Refining a minibinder against a DUF2513 domain-containing protein

The target was a DUF2513 domain-containing protein from Bacillota.

Target sequence: MKLNQDCVRDALLAIEDIGTINNRLSLSDLLNTDFCKKYDINNLGYTVSKLLEAGFINASTINSLGGKGFIIRSITWDGHQFLDNIRDKDIWDKTKSIISKVSSVSLPILSDVAKNVLLQKLGLD

Starting binder sequence: MDLAEIRRLAREQRNPRLRRFERKLLRSLEREREEAEKTGNEEELEELREAERIIAGVFRRKIANQ

A model of the two together, with the target as the first chain:
Amino acid sequence: MKLNQDCVRDALLAIEDIGTINNRLSLSDLLNTDFCKKYDINNLGYTVSKLLEAGFINASTINSLGGKGFIIRSITWDGHQFLDNIRDKDIWDKTKSIISKVSSVSLPILSDVAKNVLLQKLGLD
Amino acid sequence: MDLAEIRRLAREQRNPRLRRFERKLLRSLEREREEAEKTGNEEELEELREAERIIAGVFRRKIANQ
Repeated sequence: MKLNQDCVRDALLAIEDIGTINNRLSLSDLLNTDFCKKYDINNLGYTVSKLLEAGFINASTINSLGGKGFIIRSITWDGHQFLDNIRDKDIWDKTKSIISKVSSVSLPILSDVAKNVLLQKLGLD
Repeated sequence: MDLAEIRRLAREQRNPRLRRFERKLLRSLEREREEAEKTGNEEELEELREAERIIAGVFRRKIANQ
């Protein structure tokens, strides 16, 4: 299953939007947001698992009769920095354009590209 | 010039996963640049120069942090 870059950004935006300091958010909670309702649960689950693996969110995995789930608590400091870099539509569009040249990109690499796009736009590269 | 730097940096990468990614990206950039040059697409060439600059920055940071 390939990582959907828009789903990454939308999942973080959803967690930020509906989250509080003591979150216990599920995939269903994210799917109910305007950000994430367009994604199927398998792609969203994959996205959340990669965000957790990359250290961009704090979450616990749960195994149930319905399959693997999550208890999402917060966005990490690294996750917030990444989200802030990609929040701007022009930055995000340029980042996607660059990474579209390869079929699969890890979240740490996506984050590095986004940071360098921002630095270039600010003249700090 | 940025593409040449990207090529050198990809050769210096010691992390196998990063090395594979960097080589794939390099090949894609080389193909797109060749096509844009062949068709005379000046807008695409300008976009590629910008992308190459950004990608060179990414590769330099990865080497510097090893």

All structures and binding effects described here were predicted by assessing modelled interfaces, not measured.

The first variant, L18N/E47S, underperformed the starting design by a wide margin in silico. The binder's L18, on helix 2, had only grazed target I109, while E47, on helix 3, had no consistent partner. The variant could not be placed reliably on the target, and such peripheral contacts do not explain so large a loss. The starting design remained the current lead.

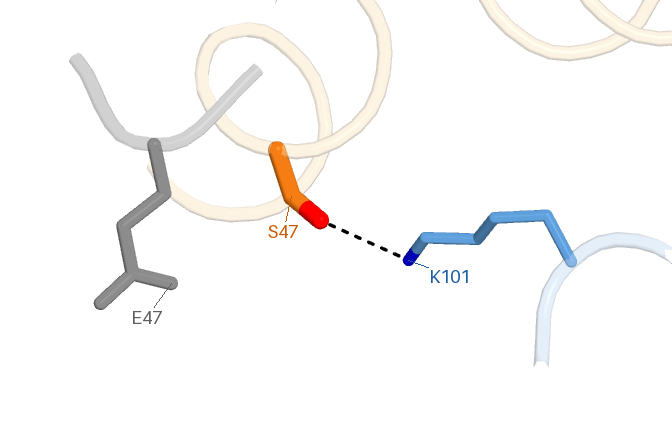
E47S near target K101, with the old side chain in gray, the new one in orange and target residues in blue. Here and below, any dashes link polar atoms that lie close in one sampled model; only those that persist from model to model count as bonds in the text.

L25I/S28Y was predicted to be very harmful. On binder helix 2, L25 had rested against target V102, and S28 had touched target K101 and hydrogen-bonded to its backbone. No dependable binding mode emerged. A tyrosine may be too bulky so close to the target's main chain, though the branching of isoleucine could also have disturbed the fit. Neither swap was kept.

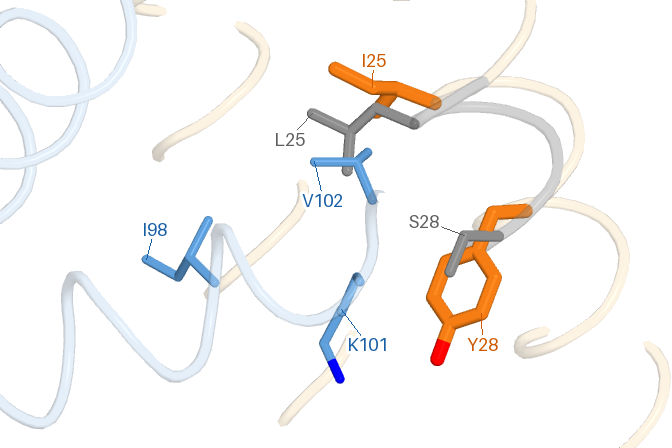
S28Y and L25I with target I98, K101 and V102.

With E32F/A51L, the modelled interaction became much weaker. The binder's E32, on helix 2, had formed a salt bridge with target K101, and A51, on helix 3, sat just within reach of target I98 and K101. The pair removed a charge partner and added bulk around the same lysine. Either could have mattered, but the complex was too uncertain to tell, and the lead was unchanged.

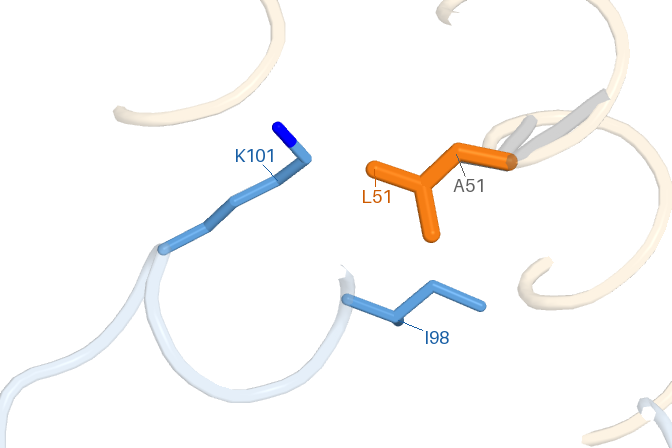
A51L beside target I98 and K101, with the variant laid onto the earlier design's pose.

A51V/I54M underperformed in silico and was dropped. The binder's I54 had been nestled among target I98, N116, V117 and Q120, one helical turn from A51. Both replacements were hydrophobic, so any mismatch was probably one of shape, although the variant's position on the target was too doubtful to show it.

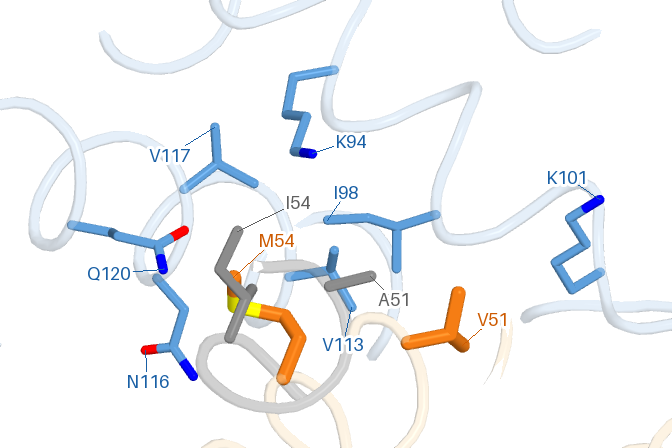
I54M and A51V among target I98, K101, V113, N116, V117 and Q120.

S28Y/I54Q made the modelled interaction far weaker, with no trustworthy arrangement of the two chains. Tyrosine again replaced the small serine beside target K101, while glutamine put a polar amide where the binder had covered target I98 and V117. Both were plausible liabilities, and the starting design stayed in front.

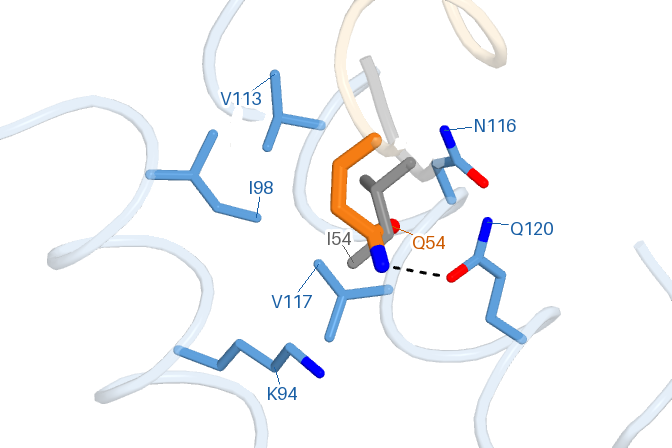
I54Q with target I98, V113, N116, V117 and Q120.

L18Y was predicted to be harmless, with no real gain. The binder's tyrosine lay against target I109, which leucine had merely brushed. This edge of the interface evidently had room for a ring, but the extra contact seemed to count for little, and the swap was not adopted.

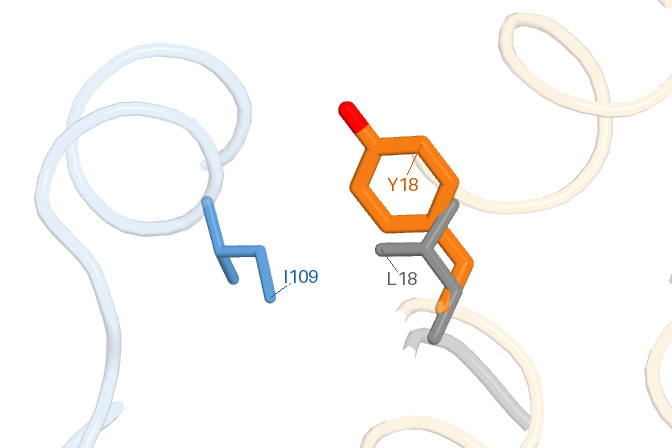
L18Y next to target I109.

S28A/E32F was predicted to be harmful and was set aside. It removed both the binder's hydroxyl that had bonded to the backbone of target K101 and the carboxylate that had paired with that lysine's charge. No reliable complex was obtained. Since alanine adds no bulk, the result suggested that polar groups on this stretch of helix 2 were useful.

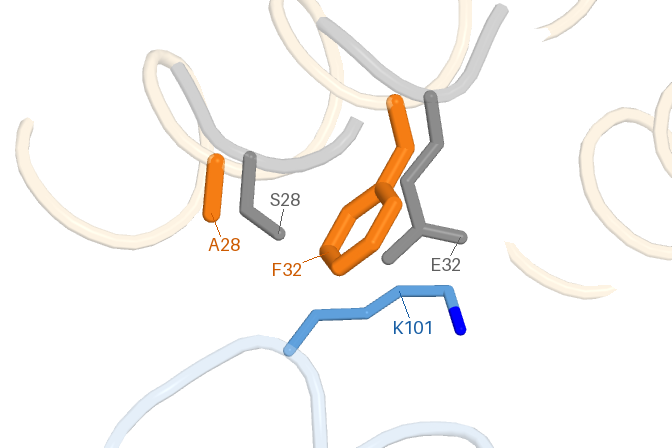
E32F and S28A around target K101.

S28D outperformed the current lead by a large margin in silico. Where serine had engaged target K101, the binder's aspartate leaned on target V102 and hydrogen-bonded to both the backbone and side chain of S103. A short carboxylate suits an exposed loop, since it can accept bonds from a main-chain NH and a serine hydroxyl together.

The neighbouring binder residues adjusted too. F21 moved from target V102 to V105, L29 moved from K101 to V102, and K24 gained a hydrogen bond to S103, while E32 lost its salt bridge with K101. Anchoring the loop apparently outweighed that loss. This single swap became the current lead.

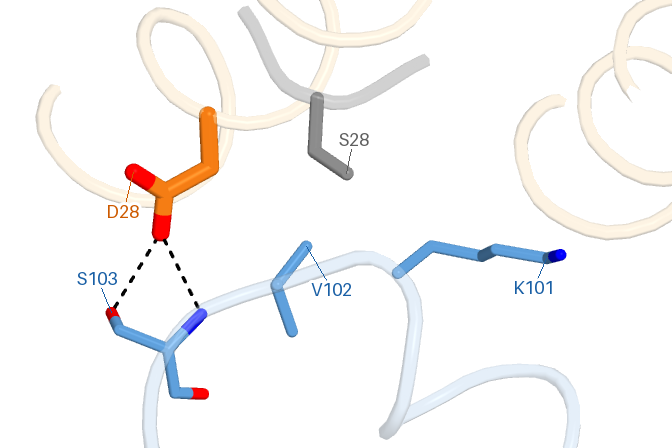
S28D with target K101, V102 and S103.

The modelled interaction weakened sharply with K24E/R61Y. The binder's K24 had bonded to target S103, but glutamate found no lasting partner. On helix 3, R61 had touched and hydrogen-bonded to target N116, whereas tyrosine only skimmed K115. Binder F21 and L29 also lost their contacts with target V105 and V102. With polar links gone from both helices, neither swap could be singled out, and both were discarded.

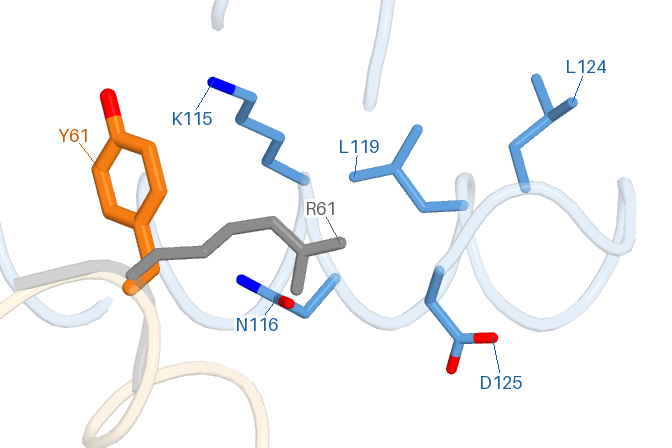
R61Y near target K115, N116 and L119.

E50M/R61Q underperformed the current lead in silico. Glutamine at binder position 61 preserved the hydrogen bond to target N116, though not the arginine's packing. Methionine at 50, on helix 3, gave up a salt bridge with target K94 for glancing contacts with K94 and Q120, and binder F21 slipped off target V105. The loss may have come from this generally looser fit. The lead did not change.

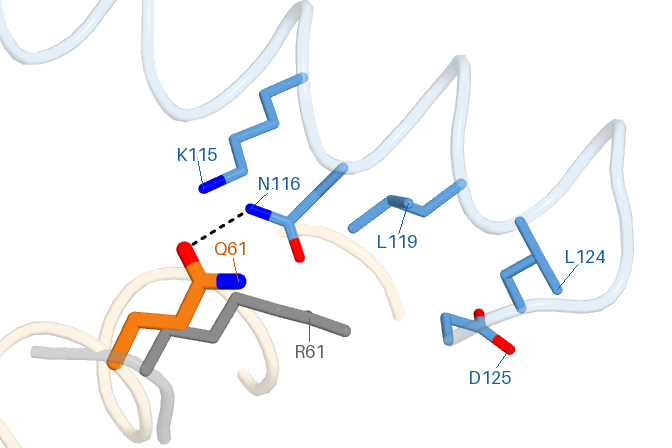
R61Q near target K115, N116 and L119.

K24R/I54V strengthened the modelled interaction. The binder's arginine only grazed target S103 and S104, where lysine had made a hydrogen bond to S103. Valine kept isoleucine's contacts with target I98, N116 and V117 but no longer reached Q120. A smaller side chain might have let helix 3 settle more comfortably, but the contacts did not account for the gain. Both swaps were carried forward.

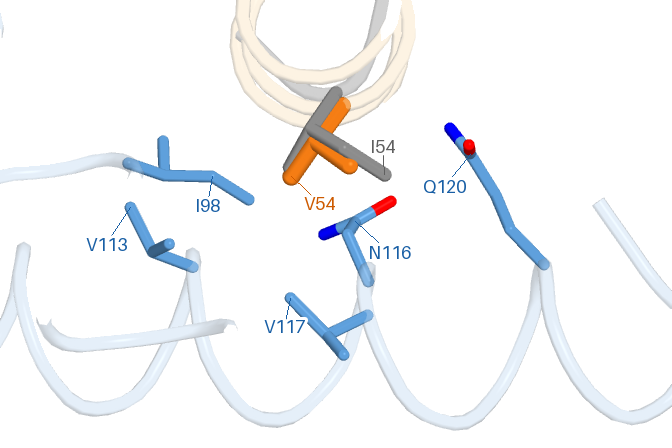
I54V with target I98, V113, N116, V117 and Q120.

R24L/E44H was predicted to be strongly harmful. Leucine lost the binder's light touch on target S103 and S104, and histidine lost the salt bridge that E44, on helix 3, made with target K101 in the current lead. More tellingly, binder D28 let go of target V102 and S103 and fell back against K101, while F21 returned to V102. The pair seemed to have undone the arrangement established by S28D, and it was not retained.

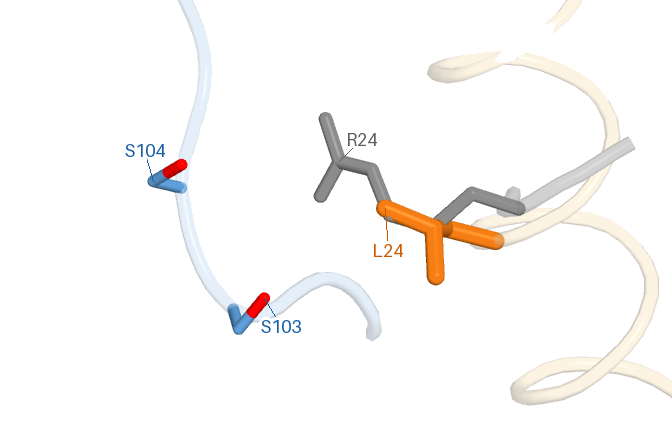
R24L beside target S103 and S104.

F21E on its own weakened the modelled interaction. The binder's phenylalanine, on helix 2, had covered target V105 and I109. Glutamate kept contact with I109 and hydrogen-bonded to the backbone and side chain of target S106. On helix 3, however, binder R53 lost contact with target Q120, and R61 lost its bond to N116. In this background the new bonds apparently did not repay what was given up, so the lead stood.

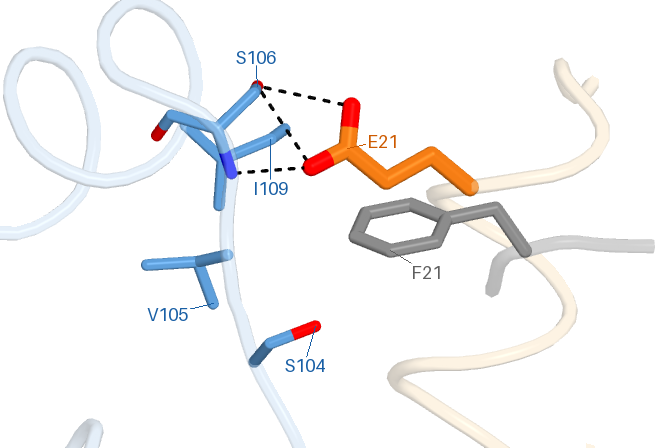
F21E with target S104, V105, S106 and I109.

R24L/L25E underperformed heavily in silico, and the model could not settle on how it bound. Besides removing the binder's arginine near target S103 and S104, it put a charge where L25 had covered target V102. Burying a carboxylate against valine is usually costly, though R24L had already appeared in another poor variant. The pair was left behind.

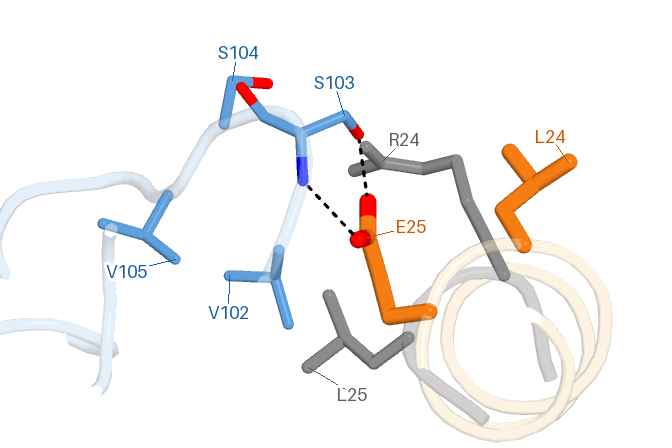
L25E and R24L along target V102, S103, S104 and V105.

A4E/E32N was predicted to be helpful. Binder position 4, on helix 1, made no persistent target contact as either residue. E32 by now only brushed target K101, whereas asparagine hydrogen-bonded to its backbone, as an amide can by donating to a carbonyl. That bond was the more visible explanation, but an indirect effect of A4E could not be excluded. Both entered the current lead.

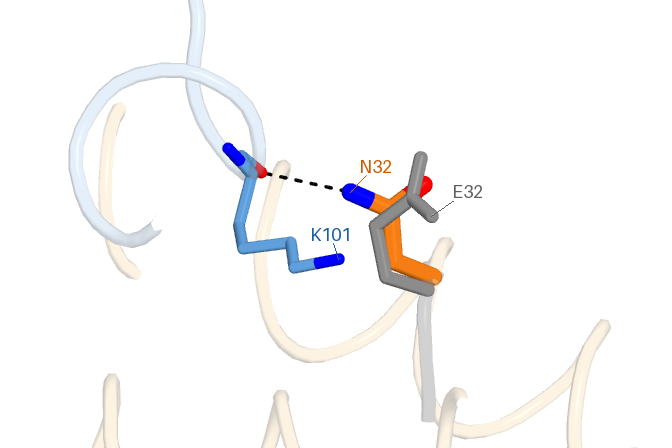
E32N beside target K101.

F21E/K62R outperformed the current lead in silico. The binder's E21 again traded the ring's contact with target V105 for hydrogen bonds to S106, while staying against I109. On helix 3, arginine kept lysine's salt bridge with target D112 and also reached I109. Elsewhere, binder R24 bonded to target S104, L25 met I109 and E47 met K101, while R53 left Q120 and V54 left V117.

F21E had been unfavourable alone, so its value may have depended on the tighter enclosure of target I109. But K62R was never tested separately, and the background now included A4E/E32N, so the credit could not be divided. This variant became the current lead.

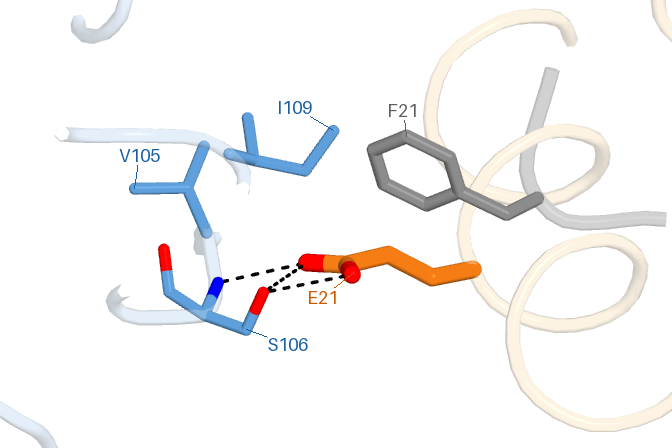
F21E with target V105, S106 and I109.

E50L/V54I left the modelled interaction about as strong as before. The binder's leucine stayed against target K94 but could not form glutamate's salt bridge. Isoleucine kept valine's contacts with target I98 and V113, extended to N116, V117 and Q120, and made a backbone hydrogen bond to N116. The changes may have cancelled, or each may have mattered little. The current lead was retained.

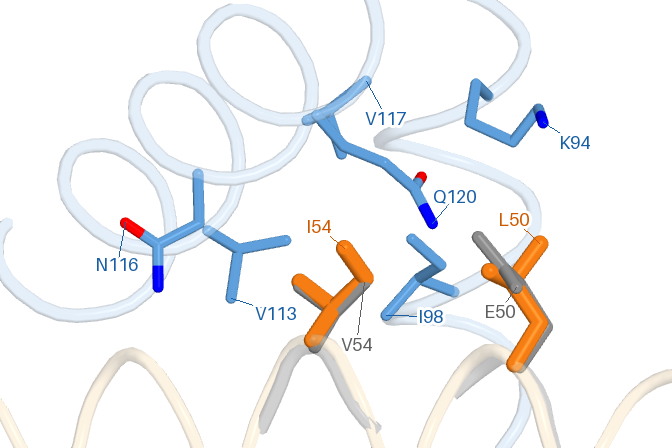
V54I and E50L with target K94, I98, V113, N116, V117 and Q120.

The best design overall carried A4E/F21E/K24R/S28D/E32N/I54V/K62R. It far outperformed the starting design in silico, and its interface was predicted with confidence.

Final binder sequence: MDLEEIRRLAREQRNPRLRREERRLLRDLERNREEAEKTGNEEELEELREAERVIAGVFRRRIANQ

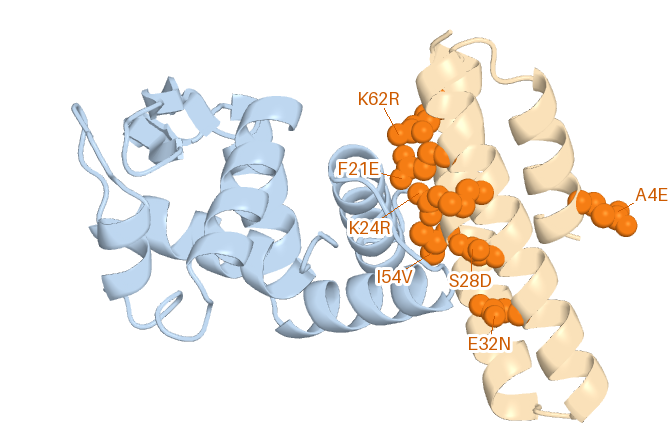
The final complex, with the target in pale blue, the binder in pale orange and side chains that differ from the start as orange spheres.

The predictions favoured a binder whose helix 2 offered polar partners to the target's K101 to S106 stretch. The clearest preference was for aspartate at binder position 28, bonding to target S103. Around it, the best design used asparagine at 32 for the backbone of target K101 and arginine at 24 for S103 and S104. Glutamate at 21, facing target S106, was favoured only in a later background that included R62. Binder leucines at 25 and 29 supplied hydrophobic cover for target V102, with L25 also reaching I109.

On binder helix 3, the models favoured compact hydrophobic residues against the target's helices: alanine at 51, valine or isoleucine at 54 and isoleucine at 55 around target I98, and valine at 58 by D112, V113 and N116. Complementary charges bordered this patch, with binder E44 and E47 facing target K101, R62 facing D112, and E50 facing K94, although that last salt bridge appeared dispensable when position 54 was isoleucine.

The predictions argued against aromatic residues at binder positions 28 and 32, larger residues at 51, a charge at 25, methionine or glutamine at 54, and loss of the basic side chain at 24. These cautions all came from paired swaps, so they were less certain than the predicted benefit of D28.